Client: The target is a RidA family protein from Enterococcus, and the binder is a 90-residue minibinder.

Target sequence: MKPFSSYRILGDSVHVSGQLPMNSKGEVDNTLSVYEQVIAELRQIEAVATELSVGKNQIIKTNVFITDLEKLSEVNKAYLDFFPEIRPARSAFGVTSLVGNVAVEIDAIIDLKKVKEES

Starting binder sequence: NPNAVEIEQLKGQLEQIINEVANPANHTPDKLQEMKRSLAQMIAALRAQEEQGGDPPEVQKPRAELIEELKVEQKKVSELSDEAEEAAAQ

In silico complex, binder last:
Amino acid sequence: MKPFSSYRILGDSVHVSGQLPMNSKGEVDNTLSVYEQVIAELRQIEAVATELSVGKNQIIKTNVFITDLEKLSEVNKAYLDFFPEIRPARSAFGVTSLVGNVAVEIDAIIDLKKVKEES
Amino acid sequence: NPNAVEIEQLKGQLEQIINEVANPANHTPDKLQEMKRSLAQMIAALRAQEEQGGDPPEVQKPRAELIEELKVEQKKVSELSDEAEEAAAQ
């Protein structure tokens, strides 16, 4: 039994709980690089969007919690790779530690309204 | 079992949406967006039941089946919503 929901919906806003980097068995994998942890977590957030019939462009906000701010460049690279067109609004925070001794945790807000963003 | 009761209530709500989708008069952007929101709320409610745990297999199986039915309908409504918005943009 989890003490929190994987996500909750208010109107058109999907509030996704903080993601930890999971391997294919659904286990936390803290051996991944910061880049790889971010990509895994963004894919997990995208899977929530896909279940609700929206795509990665509907991920409108993320918070990034990282134990080593000096590695923020790896986070930035992962975001540019994962979001080549439209990128979420983002905050990044340095924290002392994270559950599972992971380097990065990411939460998100997904918008259920399909948005055509013109860049 | 309260979760089994909710599953039956959500089946009824899905049937109402299926009937609304069958009527082309309901294929407006605003109505389709409301249907998308409703289907998403229903999927989220069933996922929350799964995360509680503790339900017997006779509740788990119809819950999993309903989630898949909802996802199918969500995809249909999403495609109709895209078409309605494209038509309005032209």

Where do they meet?

Consultant: The target's site includes strand residues Y7 and I9, helix residues E51 and L52, and loops containing D12, S53 and L112 through K116. The binder faces it with helices 2 and 3. All structures and binding effects here are computed, with no experimental test behind them.

Client: The first step is Q74L. Is it bad news for binding?

Consultant: No, the prediction is good news. On binder helix 3, glutamine rests against the target's L52 and S53 and hydrogen-bonds to the L52 backbone. Leucine gives up that bond but touches both residues, which suggests that a nonpolar surface is worth more here than the bond. Q74L enters the working design.

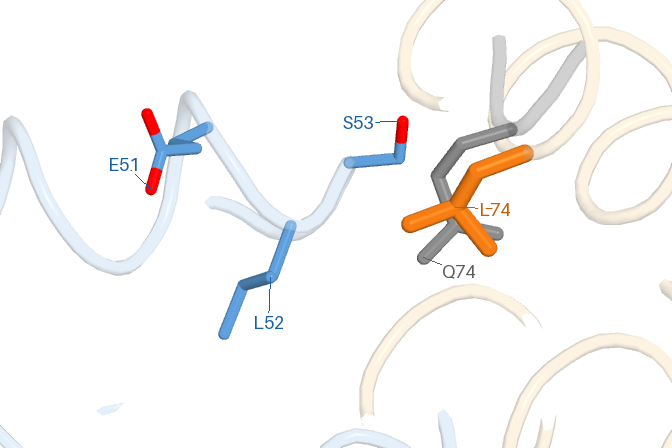
Q74L near target E51, L52 and S53, with the old side chain gray, the new one orange and target residues blue. The close-ups each come from a single predicted structure, whose polar contacts are dashed; the discussion ignores those that don't recur across predictions.

Client: Tighter or looser after Q41T, I43L and K71Q together?

Consultant: Much looser, as modeled. On helix 2, Q41 lies against target I9 and hydrogen-bonds to its backbone, whereas the shorter threonine hardly reaches it. Leucine at 43 keeps isoleucine's contact with target E51 but loses L52. On helix 3, glutamine at 71 only grazes target E51, where lysine sits snugly. Binder A40 gains contact with target L112, while binder L74 loses S53. The fit seems to loosen in several places, so no single replacement takes the blame. All are dropped.

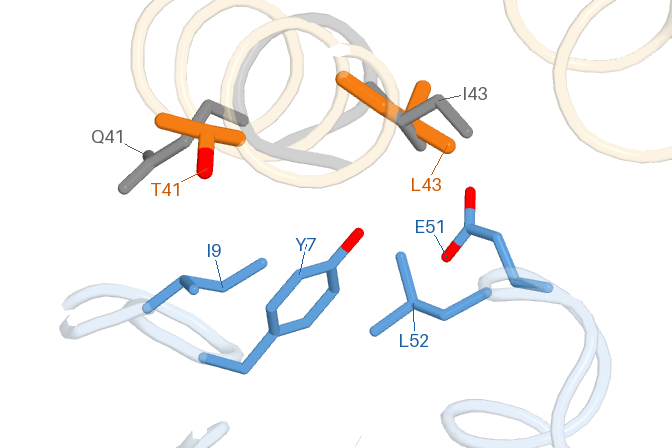
I43L and Q41T with target Y7, I9, E51 and L52.

Client: Your verdict on E15L: a help, a hindrance or neither?

Consultant: Neither, really, in the prediction. Position 15 is on binder helix 1, and neither glutamate nor leucine has a lasting contact with the target. The binder's own E51 picks up target S5, to little apparent effect. The working design keeps E15.

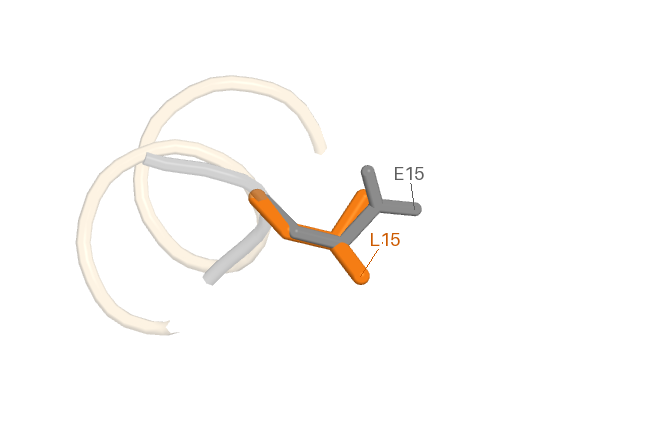
E15L, with no target residue near enough to draw.

Client: Does R37H spell trouble for binding?

Consultant: Yes, serious trouble is predicted. The arginine on helix 2 lies against target G11 and D12 and forms a salt bridge with D12. With histidine, the binder has no reliable modeled placement, so I cannot describe new contacts. Histidine is shorter and mostly uncharged, and probably cannot stand in for that charge pair. R37 stays.

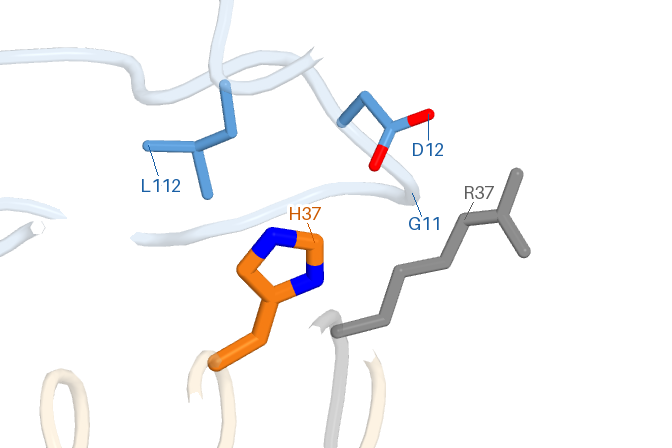
R37H with target G11, D12 and L112.

Client: Does I43W tighten or loosen binding?

Consultant: It is predicted to loosen it greatly. Isoleucine on helix 2 nestles against target E51 and L52, while tryptophan leaves the binder's position on the target uncertain. The large ring system may simply not fit there. I43 is retained.

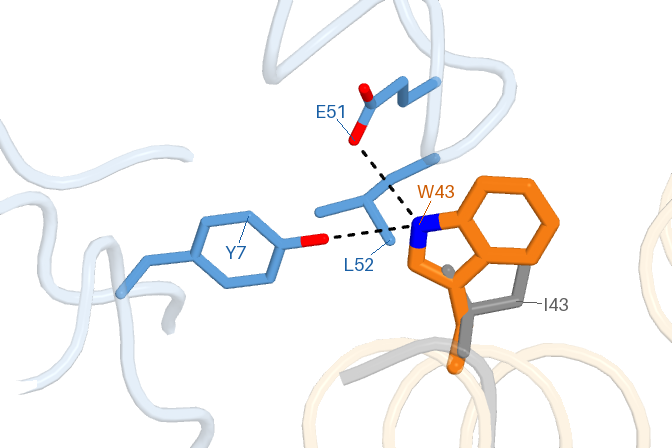
I43W with target Y7, E51 and L52.

Client: How do you judge N3D, P62A and E85L together?

Consultant: A help to predicted binding. Position 3 on helix 1 and position 62 on helix 3 have no persistent target contact before or after. Glutamate at 85 has none either, but leucine there extends helix 3's contact to target K114, whose long hydrocarbon stem can suit a nonpolar neighbor. Binder R37 loses its packing against target D12. The leucine is the visible candidate for the gain, though the others could act through the binder's fold. All three are carried forward.

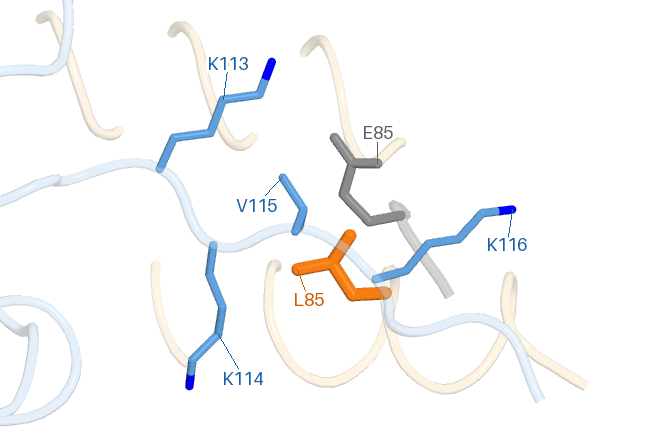
E85L with target K113, K114, V115 and K116.

Client: Is S78H bad news?

Consultant: Yes, very bad for computed binding. Serine on helix 3 only brushes target S53, while histidine presses against it and hydrogen-bonds to its backbone. Those added contacts do not explain the loss; the ring may be awkward in a space suited to something small. S78 stays.

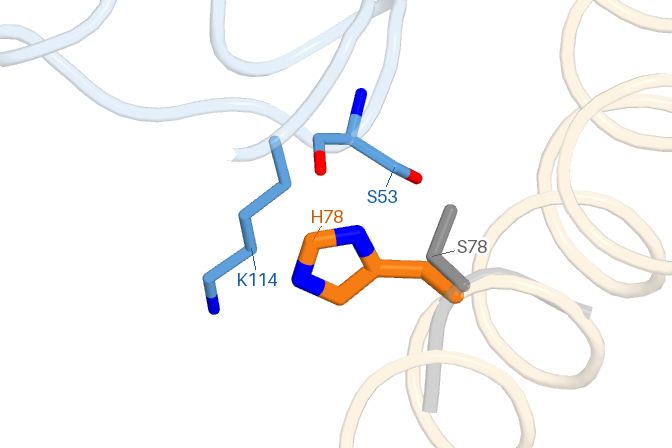
S78H with target S53 and K114.

Client: Tighter or looser with L74V?

Consultant: Neither, really; predicted binding is about level. Valine keeps leucine's contact with target S53 but falls short of L52. Meanwhile binder K36 gains a hydrogen bond to the target's L112 backbone, and binder R37 settles against D12 again. A somewhat smaller nonpolar side chain seems acceptable, but the working design keeps L74.

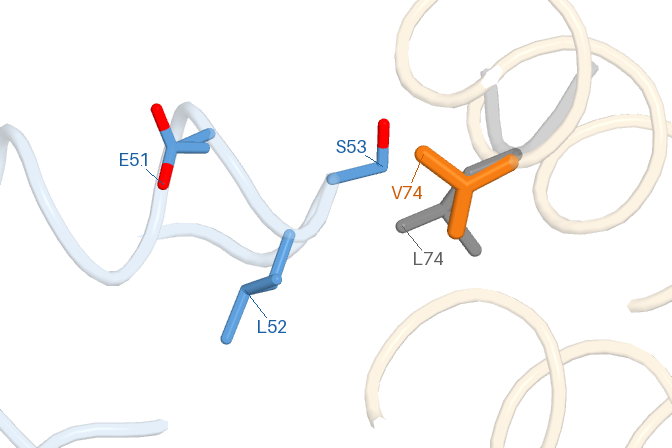
L74V with target E51, L52 and S53.

Client: What is your verdict on I43T, D82P and L85E?

Consultant: A large hindrance, by prediction. Threonine at 43 still touches target E51 and L52, though it is more polar than isoleucine. On helix 3, proline removes D82's salt bridge to target K114, and glutamate removes L85's contact with that lysine. Binder R47 gains contact with target Y7. Losing hold of K114 is a plausible cause, and proline can also distort a helix, but the effects cannot be separated. None is kept.

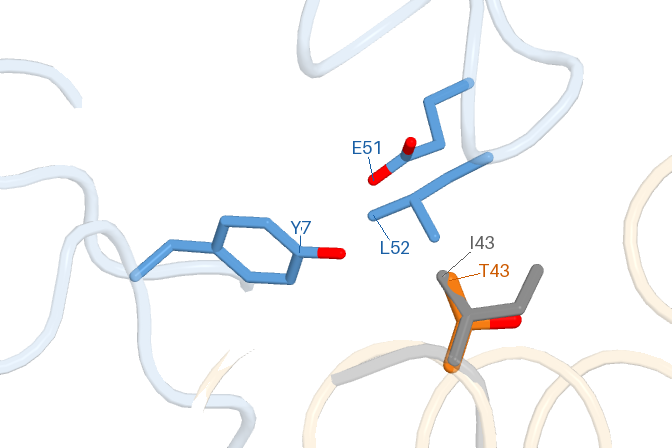
I43T with target Y7, E51 and L52.

Client: Is the reversal L74Q bad news for binding?

Consultant: Yes, a steep decline is predicted. Glutamine regains its hydrogen bond to the target's L52 backbone and still touches S53, but lacks leucine's packing against L52. Binder Q41 loses its bond to the target's I9 backbone, while binder K36 gains one to the L112 backbone. Valine also misses L52 without a penalty, so polarity looks the likelier problem. L74 remains.

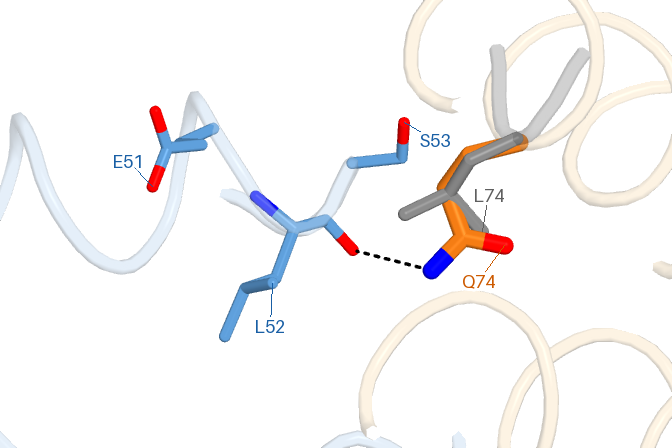
L74Q with target E51, L52 and S53.

Client: Tighter or looser after L74A, L85E and E86A?

Consultant: Looser, in the models. Alanine at 74 loses target L52 and scarcely meets S53, and glutamate at 85 lets go of target K114. Position 86, also on helix 3, makes no stable contact either way. Binder Q41 loses its bond to the target's I9 backbone, although binder A40 gains contact with L112 and binder S78 bonds to the S53 backbone. Losing either leucine could account for the decline. The working design is unchanged.

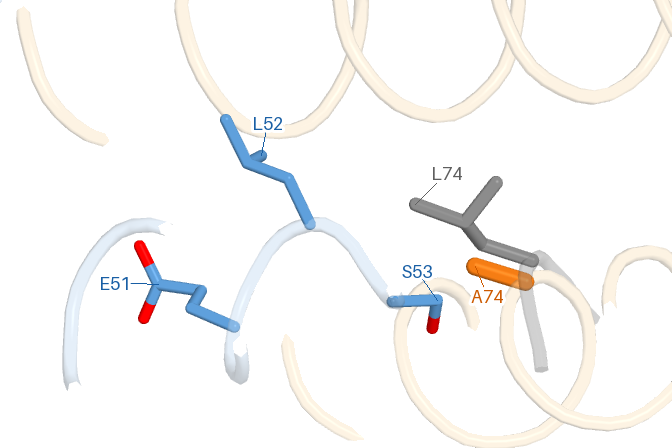
L74A with target E51, L52 and S53.

Client: Does K36I help, hinder or do neither?

Consultant: It helps predicted binding. Lysine on helix 2 just skims target L112, whereas isoleucine rests against target K114. Binder Q33 gains hydrogen bonds to the backbone of both, and binder R37 recovers its packing on D12. Isoleucine probably suits the stem of K114, and it removes a positive charge near a lysine-rich loop. K36I joins the working design.

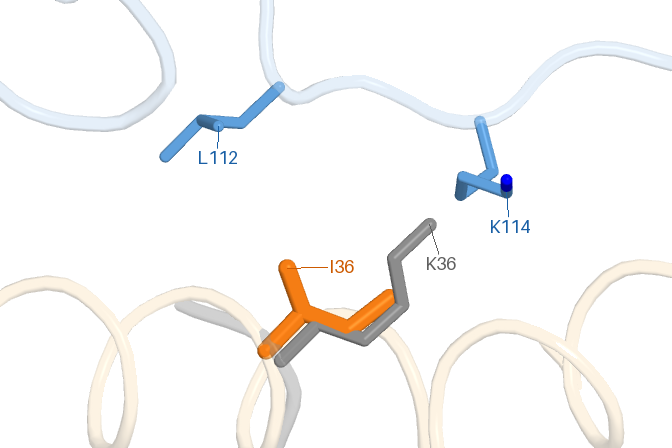
K36I with target L112 and K114.

Client: Are I36K, L74N and L85E together bad news?

Consultant: Yes, predicted binding falls sharply. Lysine at 36 gives up target K114 for a faint touch on L112. Asparagine at 74 trades packing against target L52 and S53 for a bond to the L52 backbone. Glutamate at 85 loses all of leucine's contacts, which by now span target K114, V115 and K116. Binder Q33 and S78 also lose hydrogen bonds to K114, and S78 its bond to S53. Each replacement makes a nonpolar contact residue polar, and their shares of the loss are unknown. All are discarded.

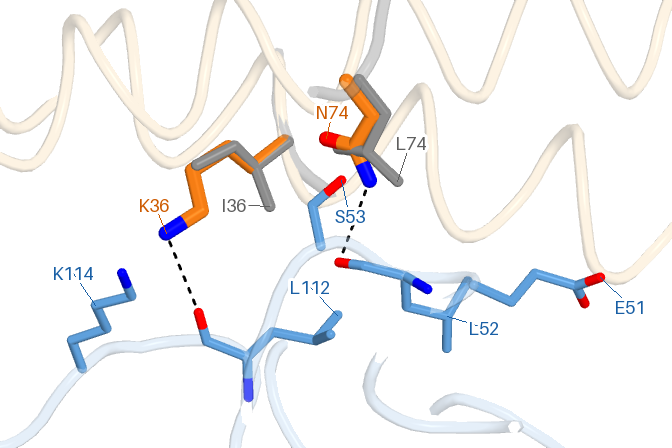
L74N and I36K with target E51, L52, S53, L112 and K114.

Client: Tighter or looser with I36E?

Consultant: Looser is the expectation. Glutamate exchanges isoleucine's packing against target K114 for a salt bridge with it. Binder E51 and S78 gain backbone hydrogen bonds to target K2 and K114 respectively, but binder Q33 loses its bonds to target D12 and L112, and binder R37 its packing on D12. With both lysine and glutamate trailing isoleucine, this position appears to prefer a nonpolar side chain to either charge. I36 stays.

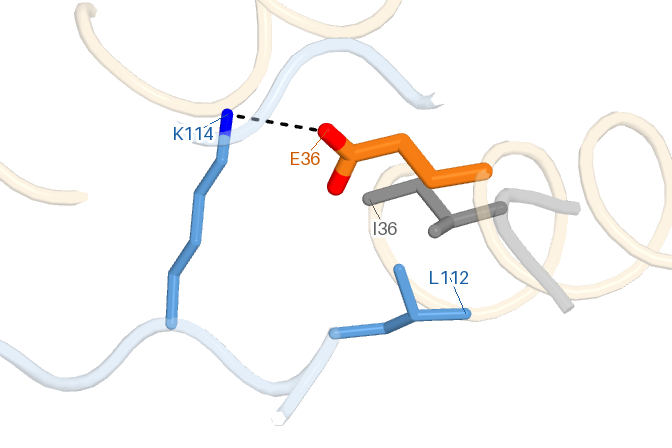
I36E with target L112 and K114.

Client: Your verdict on R37Y?

Consultant: A hindrance, as computed. Tyrosine lies against target D12 and L112, but loses arginine's contact with G11 and its salt bridge to D12. Binder Q33 also loses its hydrogen bond to D12, and binder K75 its backbone bond to target S53, while binder E51 gains one to target K2. As with histidine, a ring seems a poor substitute for a long, positive side chain. R37 is kept.

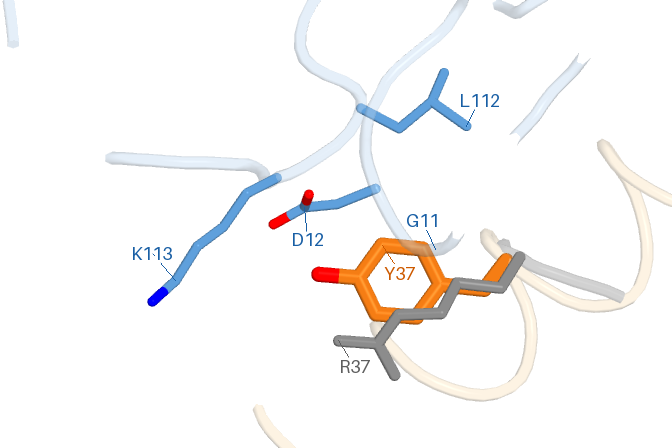
R37Y with target G11, D12, L112 and K113.

Client: Is S78I bad news for binding?

Consultant: Yes, predicted binding weakens. In the current working design, serine hydrogen-bonds to the target's S53 backbone and to K114. Isoleucine touches S53 but has no hydroxyl for those bonds. Binder Q33 and I36 also lose their contacts with K114, and binder K75 its bond to S53. Histidine fares badly even with a hydrogen bond, so small size probably matters here. S78 remains.

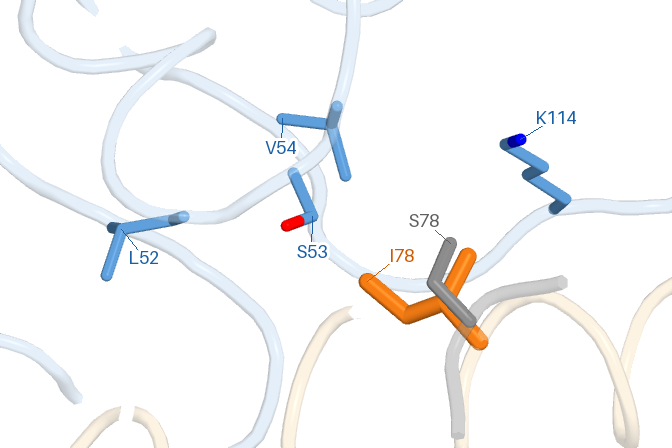
S78I with target L52, S53, V54 and K114.

Client: Which design comes out best overall?

Consultant: The one carrying N3D, K36I, P62A, Q74L and E85L. It is predicted to bind far better than the start, with a confidently modeled interface.

Final binder sequence: NPDAVEIEQLKGQLEQIINEVANPANHTPDKLQEMIRSLAQMIAALRAQEEQGGDPPEVQKARAELIEELKVELKKVSELSDEALEAAAQ

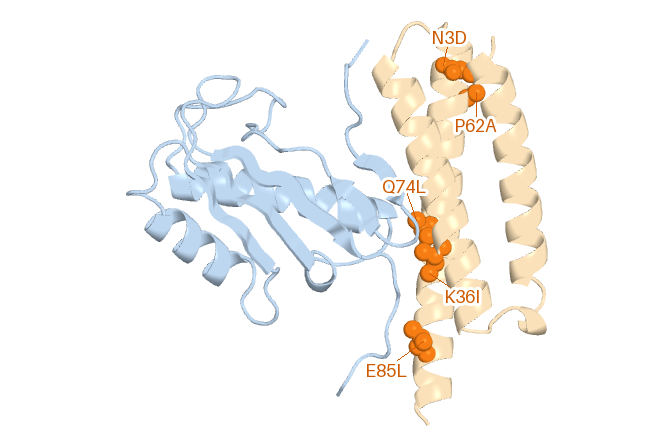
The final complex, with the target pale blue, the binder pale orange and side chains that differ from the start as orange spheres.

Client: What does this target want from a binder?

Consultant: The predictions favor medium-sized nonpolar side chains at binder positions 36, 43 and 74: isoleucine against target K114, isoleucine against target E51 and L52, and leucine or valine beside target S53. They also favor arginine at 37 to pair with target D12, and a small serine at 78 between target S53 and K114.

Binder L85 along the target's K114 to K116, D82 paired with K114, Q41 at I9 and K71 at target E51 look useful too, though they change only in groups. Binder Q33, A44, R47 and E51 also support the modeled interface but are never varied.

The predictions argue against rings at 37, bulk at 43 or 78, charge at 36 and a polar amide at 74. On this target, a new hydrogen bond or salt bridge is not expected to be enough when it displaces a well-fitted nonpolar side chain.